Engineer: A loop histidine sits in this site on bacterial gluconate 5-dehydrogenase, facing a nanobody's CDR2.

The target is: MGHHVMELFRLNGRTALVTGGARNLGRDMAEALAEAGADVAITSRHLDQAEATAEALASSTGRTVRPYQLEVTDEAQVVDVIGRVISDFGQLDVLVNNAGNIQHSAHLEQRTREDWDYTFAANTTSTFLCAREAARHMKPRGTGTIINIASISGMMGKDRSIYDGLDMVGVTIDYSAAKGAVINMTRDLACYLGPHGIRVNSISTSGFERNQPEPFLERYRPQHPLGRIGEDGKDIKGAVVYLASEAAAWVSGHNLVLDGGFSAW

The starting nanobody is: ELQLVESGGGLVQAGGSLTVSCAASGDLSDILAMGWSRQAPGKERELVAEINDDGSIYYADTVKGRFTISRDNAKNTLYLQMNSLKPEDTAMYYCAAVKWIEFLVFYHWGQGTQVTVSG

This is the structural model for those sequences.
């Protein structure tokens, strides 16, 4: 039985859910999955943003793209929305846990217990809740894949001297801790779900171009051996399709580092 | 392109009140929160108050109980009501949009409005 390599990347007949899929990396990943042939559900805290993005992606890709309102910190909403996605599409084959948030800016000494708890709820607990609900569907089917979006800040400490004099907070400590938890949770979920035919992986990224202050970018770009940061609308697309598809059929528990070489030297 | 225009600053007597406002226009994407910071001459910029998109609010200890942050989403306008003003509140007050993109927290600043408390 021949397996043309390009056919291994196709997602025809599959349904994907991308949390936080209305904007930024979530939109890029939803677009890529649809371009690869999947039908896609996207969520946002703001239904109108999800609706606008779903319409645009359906038009440009020719696939079914459906919007859902979801606050990922609300367990009842997670259960309800994932149940509705499964009912509306008939199946769920790919979950991308991309939604995340923090609540307030502040340096370490001004971050509150409430800020810490919110950051874990929005980034780590939400990933667990969505994975749990997806797994309840995928396990009886004996198939599925889960992709958790993490960060290089979850796998290494950050040099904050690049913010000196720039009136920036940069990365917050609670976010780094929360993304570290996502990376290791991915590993253990892969071990638990692997016997049921479900793969679980993470993508840990460095920053993407989003009109950040140029004095910061002048310091940040050279920290990447490739001499640039991520290109919006492009650089995450291949990674998410690879991990979602049969091209990654023997990849599970992996933290795919997508950082232009930032963490390699 | 996001633009933030502050107004309402001025001279006020100690113990008095003043409201400053900030009109936001242009690209409002990726805004986590809106807030006010202030900078007195020779000092570092200090976060004063911040209101998240979900409505949660932060106040610096130095202004808690005296200042109130609010917003009008229909007008994309942020307000800071400052009561019981003290001479140490004298500063340039900057409106900020707090940008959060994946992991990075940074600000987009307005030009500022001067508040001077005499007295």
């Amino acid at each position: 039985m021949g397996h043309h390599v390009m056919e291994l990347f196709r997602l025809n007949g599959r349904t994907a859910l991308v949390t936080g899929g209305a904007r930024n990396l979530g939109r890029d990943m939803a677009e890529a999955l649809a371009e690869a042939g999947a039908d896609v559900a996207i969520t946002s805290r703001h239904l109108d943003q999800a609706e606008a993005t779903a319409e645009a992606l359906a038009s440009s890709t020719g696939r079914t793209v459906r919007p859902y309102q979801l606050e990922v910190t609300d367990e009842a909403q997670v259960v309800d929305v994932i149940g509705r996605v499964i009912s509306d599409f008939g199946q769920l084959d790919v979950l991308v846990n991309n939604a995340g948030n923090i609540q307030h800016s502040a340096h370490l000494e001004q971050r509150t217990r409430e800020d810490w708890d919110y950051t874990f709820a929005a980034n780590t607990t939400s990933t667990f809740l969505c994975a749990r609900e997806a797994a309840r569907h995928m396990k009886p089917r004996g198939t599925g894949t889960i992709i958790n979006i993490a960060s290089i800040s979850g796998m290494m400490g950050k040099d904050r001297s690049i913010y000196d004099g720039l009136d920036m907070v940069g990365v917050t400590i609670d976010y780094s801790a929360a993304k570290g938890a996502v990376i290791n949770m991915t590993r253990d979920l892969a071990c638990y779900l692997g016997p049921h035919g479900i793969r679980v992986n993470s993508i840990s990224t460095s920053g993407f171009e989003r009109n950040q202050p140029e004095p910061f970018l002048e310091r940040y770009r050279p920290q990447h051996p490739l001499g640039r940061i991520g290109e919006d609308g492009k650089d995450i697309k291949g990674a998410v399709v690879y991990l979602a598809s049969e091209a990654a059929a023997w990849v599970s528990g992996h933290n795919l580092v997508l950082d232009g070489g930032f963490s390699a030297w | 392109e996001l633009q933030l225009v502050e107004s309402g600053g001025g001279l006020v007597q100690a113990g008095g009140s003043l409201t400053v406002s900030c009109a936001a226009s242009g690209d409002l994407s990726d805004i986590l929160a809106m807030g006010w910071s202030r900078q007195a001459p020779g000092k570092e910029r200090e976060l004063v108050a911040e209101i998240n998109d979900d409505g949660s609010i932060y106040y610096a200890d130095t202004v808690k109980g005296r200042f109130t942050i609010s917003r009008d989403n229909a007008k994309n306008t942020l307000y800071l009501q400052m009561n019981s003003l003290k001479p140490e509140d004298t500063a340039m007050y900057y409106c900020a949009a707090v940008k959060w993109i994946e992991f990075l927290v940074f600000y987009h600043w307005g030009q500022g409005t001067q508040v001077t408390v005499s007295g």

Analyst: That is target H104, numbering sequentially along each chain rather than by an antibody scheme. Every structure here is computed, and every outcome reflects a model's rating of the interface, not a measurement.

Engineer: The first candidate makes the binder substitutions L32F and Y107F. What happens?

Analyst: Predicted affinity rises sharply, and both carry forward. In CDR1, F32 adds target Q103 to the leucine's contact with I102. In CDR3, F107 gives up a hydrogen bond to target S105 but gains packing against D167 and M168, plus a backbone bond with D167. Shedding the hydroxyl may let the ring settle against that loop, though neither substitution is tested alone.

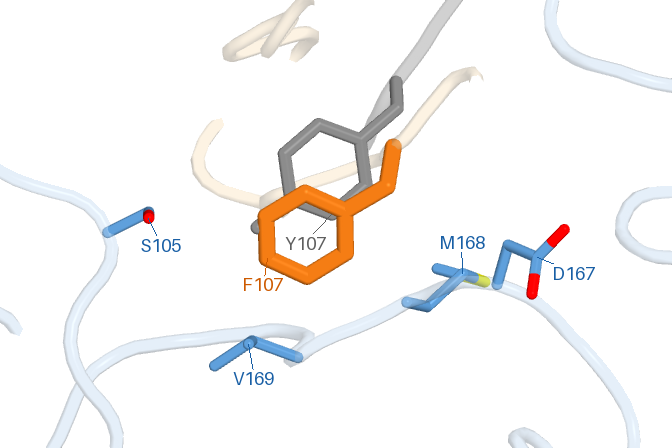
Y107F beside target S105, D167, M168 and V169, with the old side chain gray, the new one orange and target residues blue. Only one of the repeated predictions is pictured each time, with dashes for its possible hydrogen bonds; only those that persist from model to model count as bonds in the text.

Engineer: Building on that, what about F106Y with F107Y?

Analyst: Predicted binding is much weaker. Y106 in CDR3 loses target F216, while Y107 regains its hydrogen bond to target S105 and loses D167 and M168. The hydroxyls may pull these rings away from useful packing.

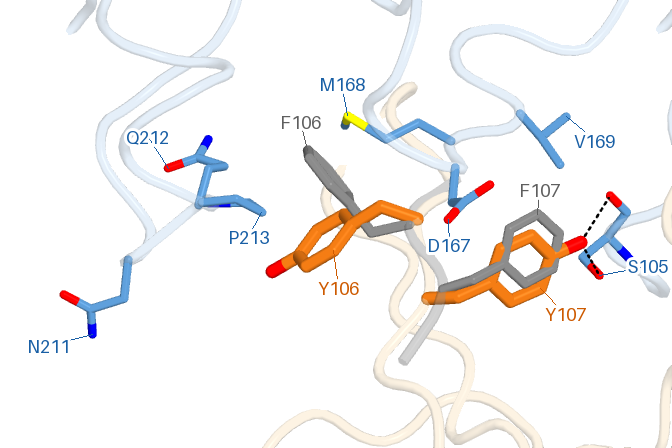
F106Y and F107Y near target S105, M168 and P213.

Engineer: And Y58R with F106I?

Analyst: The modelled interface deteriorates badly. Y58 in CDR2 lies against target H104, A106 and T112 and hydrogen-bonds to the Q110 backbone. Arginine keeps only H104 and adds a salt bridge to target D115, while binder framework residue L47 loses its hold on A106 and Q110. The smaller I106 also drops target Q212 and F216.

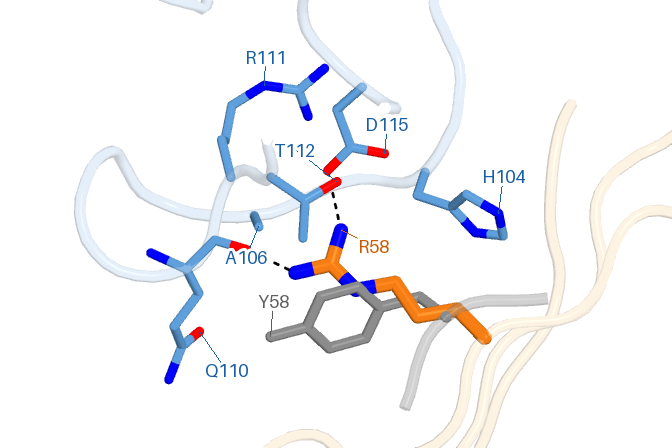
Y58R among target H104, A106, Q110, T112 and D115.

Engineer: How do I57T and Y58K fare?

Analyst: Predicted affinity is far lower. Binder position 57 only grazes target H104 with either side chain. Lysine behaves like arginine, reaching target D115 but losing A106, T112 and Q110, which suggests that a salt bridge is a poor replacement for the ring's broad contact.

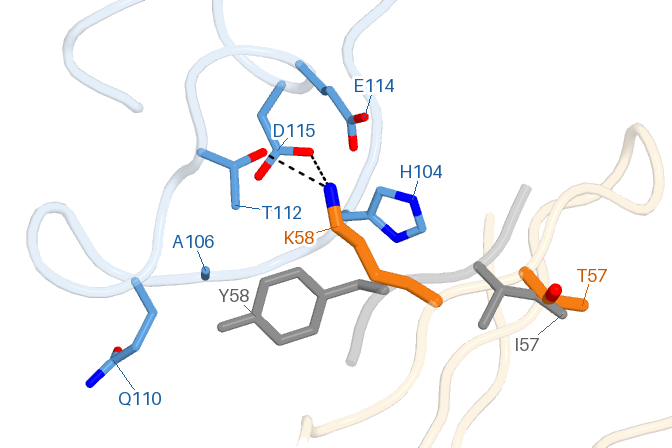
Y58K and I57T near target H104, T112 and D115.

Engineer: What do Y58F and L104W do?

Analyst: Predicted affinity falls. F58 preserves the packing but has no hydroxyl for the target Q110 backbone. In CDR3, W104 exchanges target G170 and V171 for Y163, G207 and Y220, and binder V105 loses its backbone bond to G170. Either the missing hydroxyl or a loop displaced by tryptophan could be responsible.

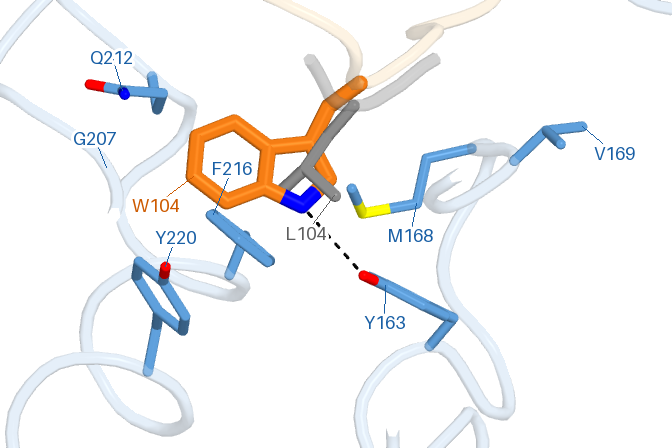
L104W among target Y163, M168, F216 and Y220.

Engineer: Suppose F32L comes with E102Q.

Analyst: Predicted binding is about unchanged, so neither is kept. L32 loses target Q103. Q102 in CDR3 forfeits the salt bridge to target R210, but still rests against it and bonds to the F208 backbone. The charge seems dispensable, and the result hints that Y107F mattered more than L32F earlier.

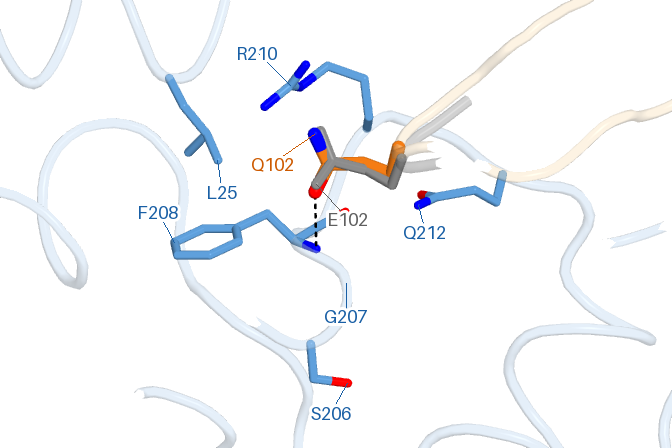
E102Q beside target G207, F208 and R210.

Engineer: What about S56Q and I57H in CDR2?

Analyst: Predicted affinity falls steeply. S56 hydrogen-bonds to target H104 through both backbone and side chain, whereas glutamine bonds only to Q103. H57 finds no stable partner, and binder L47 loses its contacts. A small residue at 56 may let CDR2 sit close to the target loop.

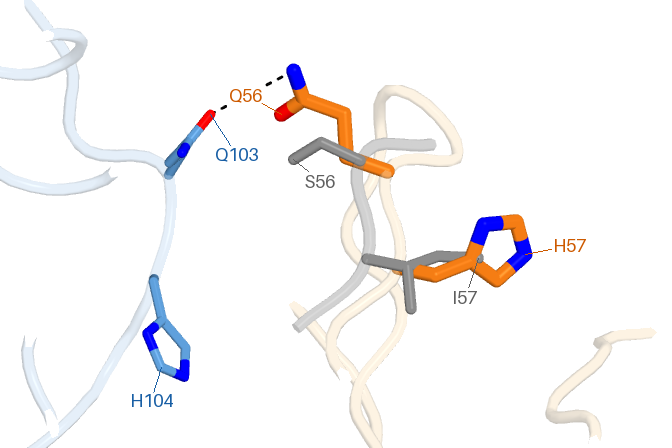
S56Q and I57H beside target Q103 and H104.

Engineer: And D54V with F103E?

Analyst: The modelled interface improves, and both join the best design so far. V54 in CDR2 surrenders a salt bridge to target R45 and hardly reaches it. E103 in CDR3 loses the ring's packing against target V171 and S206, keeps Y175 and gains a hydrogen bond to S151. Binder E50 also gains one to target H104. A polar group may suit the region around S151, but the credit cannot be divided between the substitutions.

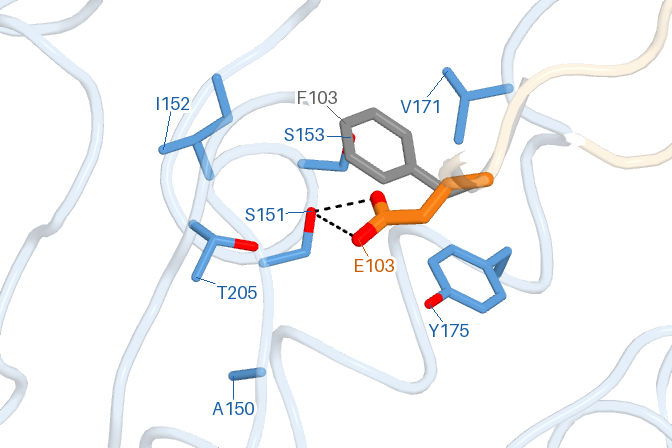
F103E among target S151, V171 and Y175.

Engineer: From that design, what follows from N52D and V105A?

Analyst: Much weaker predicted binding. N52 in CDR2 bonds to the target Q103 backbone and touches H104. Aspartate does neither, perhaps because it lacks the amide's hydrogen-bond donor. In CDR3, A105 retains a backbone bond to target V169 but loses the one to G170, along with valine's packing against S105 and V169.

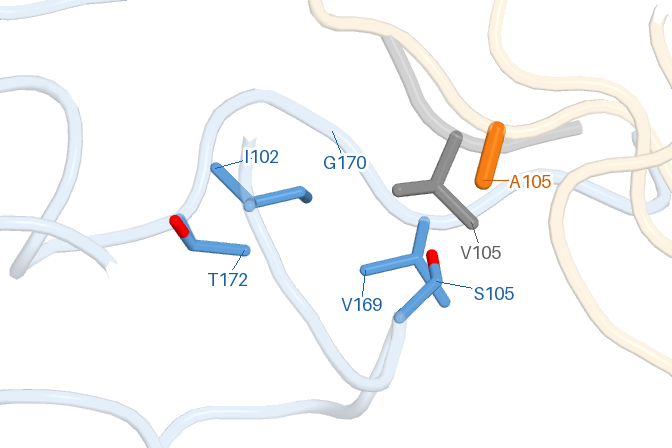
V105A near target S105, V169 and G170.

Engineer: How does the candidate with E103T and F106W compare?

Analyst: Its predicted affinity is lower. T103 trades target S151 and Y175 for a backbone bond with V171, and W106, despite its size, loses target F216. Threonine may be too short to reach glutamate's partners.

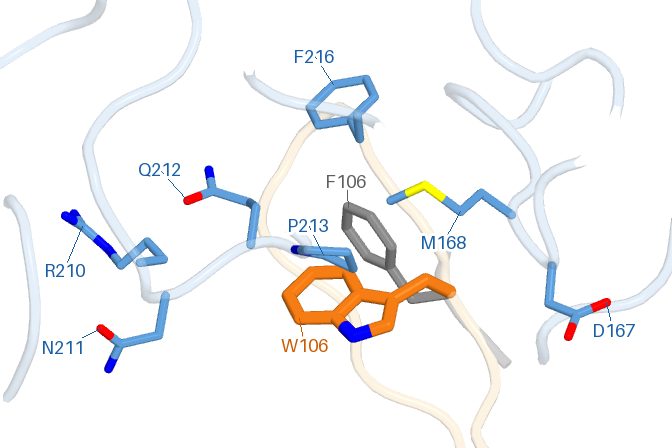
F106W beside target M168, Q212, P213 and F216.

Engineer: What if F106I is paired with F107Y?

Analyst: Predicted affinity holds roughly level, and the best design so far stands. I106 loses target Q212 and F216. Y107 loses target M168 and hydrogen-bonds to S105, but this time keeps its packing and backbone bond with D167. Tyrosine therefore seems tolerable at 107, possibly as long as that contact survives.

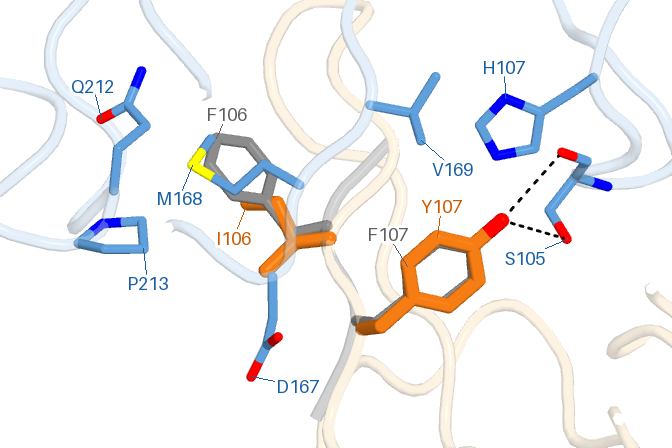
F107Y and F106I near target S105, D167, M168 and P213.

Engineer: And Y58R with W100F?

Analyst: Predicted binding is far weaker. R58 again swaps most of tyrosine's contacts for target D115, and here it also lies near the like-charged target R111. In CDR3, the smaller F100 keeps target N101 and I102 but no longer spans G100 and Y175. Both losses may contribute.

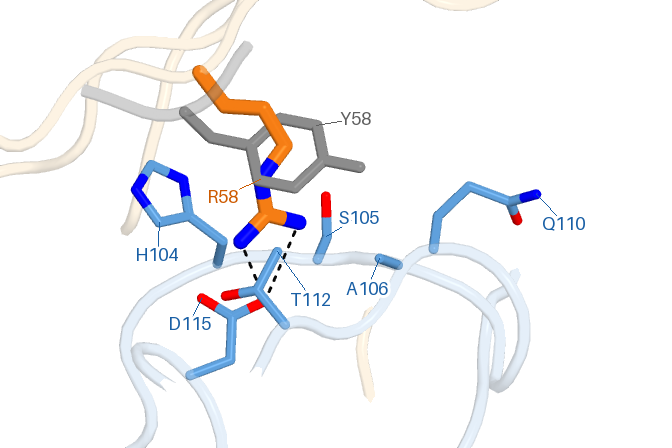
Y58R beside target H104, Q110, T112 and D115.

Engineer: What comes of S56T with F107N?

Analyst: The modelled interface deteriorates severely. T56 holds its hydrogen bond to target Q103 but loses the one to H104. N107 hydrogen-bonds to target D167 while giving up all the ring's packing, including M168 and V169. A small amide is probably a poor cover for those nonpolar side chains.

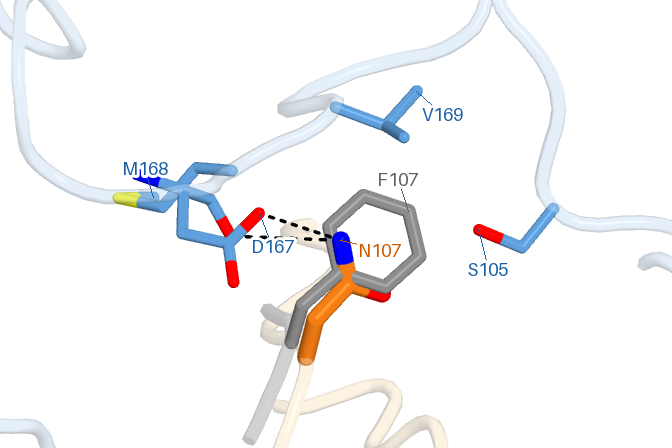
F107N among target S105, D167, M168 and V169.

Engineer: How about Y58R with V105I?

Analyst: There is a large fall in predicted affinity. I105 keeps valine's contacts and adds target I102, so suspicion rests on R58, which loses target A106, T112 and Q110. Binder L47 comes away too, as it does with each basic replacement at 58.

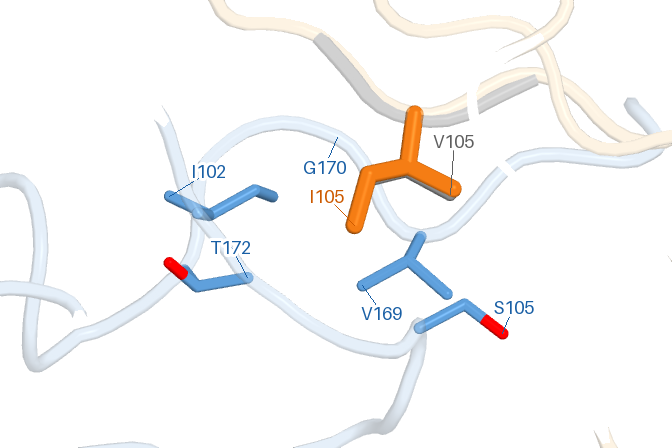
V105I near target I102, S105, V169 and G170.

Engineer: And L104G with F106Y?

Analyst: Predicted affinity is much lower. L104 nestles against target M168, G170, V171 and F216, whereas glycine only brushes the nearby loop and may make CDR3 floppier. Y106 gains hydrogen bonds to the backbone of target R210 and N211 but also leaves F216. The new bonds apparently fail to offset the lost hydrophobic contact.

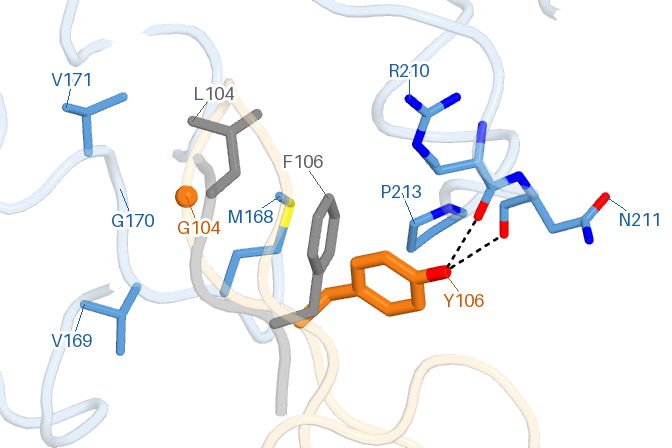
F106Y and L104G near target M168, V171, R210 and N211.

Engineer: What is the effect of F32H and F106A?

Analyst: Predicted binding weakens. H32 makes no lasting contact where phenylalanine touched target I102 and Q103. A106 keeps only target M168, losing Q212, P213 and F216. Both remove nonpolar surface, a plausible cause of the decline.

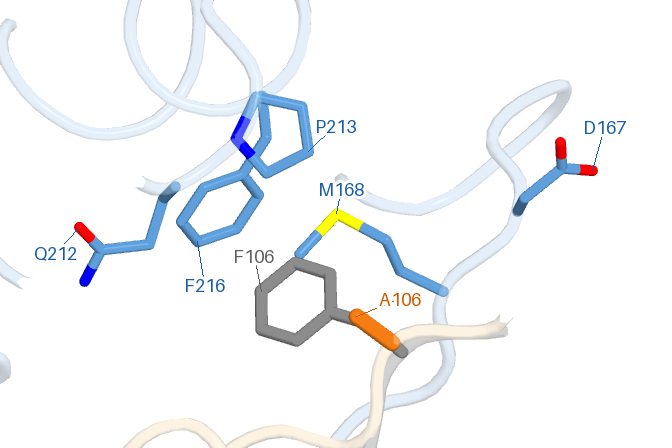
F106A beside target M168, Q212, P213 and F216.

Engineer: What about E50L with F107W?

Analyst: The modelled interface deteriorates greatly. E50 in CDR2 hydrogen-bonds to target H104 and S105, which a leucine side chain cannot do, and tryptophan might crowd the space F107 fills beside target D167 to V169. However, the prediction cannot place this binder reliably, so there are no new contacts to support either explanation.

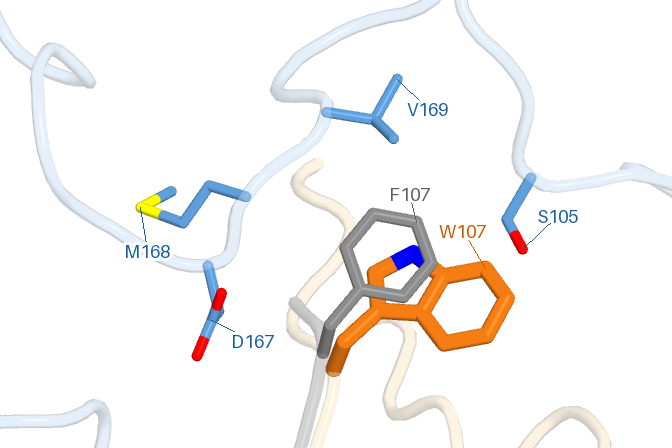
F107W with target S105, D167, M168 and V169.

Engineer: Which design is best overall?

Analyst: The one carrying L32F, D54V, F103E and Y107F. Its predicted affinity is far higher than the starting design's, and its interface is modelled with confidence.

Its sequence is: ELQLVESGGGLVQAGGSLTVSCAASGDLSDIFAMGWSRQAPGKERELVAEINDVGSIYYADTVKGRFTISRDNAKNTLYLQMNSLKPEDTAMYYCAAVKWIEELVFFHWGQGTQVTVSG

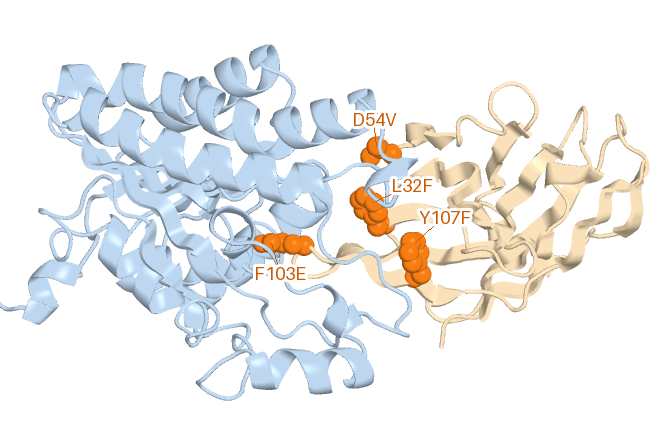
The final complex, with the target pale blue, the binder pale orange and the side chains that differ from the start as orange spheres.

Engineer: So what does this target want from a binder?

Analyst: The substitutions come in pairs, so each preference is an inference. Along the target stretch from Q103 to T112, the predictions favor hydrogen-bonding side chains at binder E50, N52 and S56, with the last kept small. They also favor tyrosine at 58, offering both a ring and a hydroxyl, supported by framework L47.

In CDR3, they favor hydrophobic packing: W100 across target I102 and Y175, L104 and F106 against target M168 and F216, and V105 and F107 making backbone bonds along the target's D167 to G170 loop. Glutamate at 103 supplies a polar partner for target S151. There is some latitude, since the binder tolerates L32 with Q102, and I106 with Y107, and can do without the salt bridge from 54.

The predictions argue against a positive charge at binder position 58, a larger residue at 56, and stripping the nonpolar side chains from 104 through 107. At those positions, a new salt bridge or hydrogen bond seldom seems to repay the packing it displaces.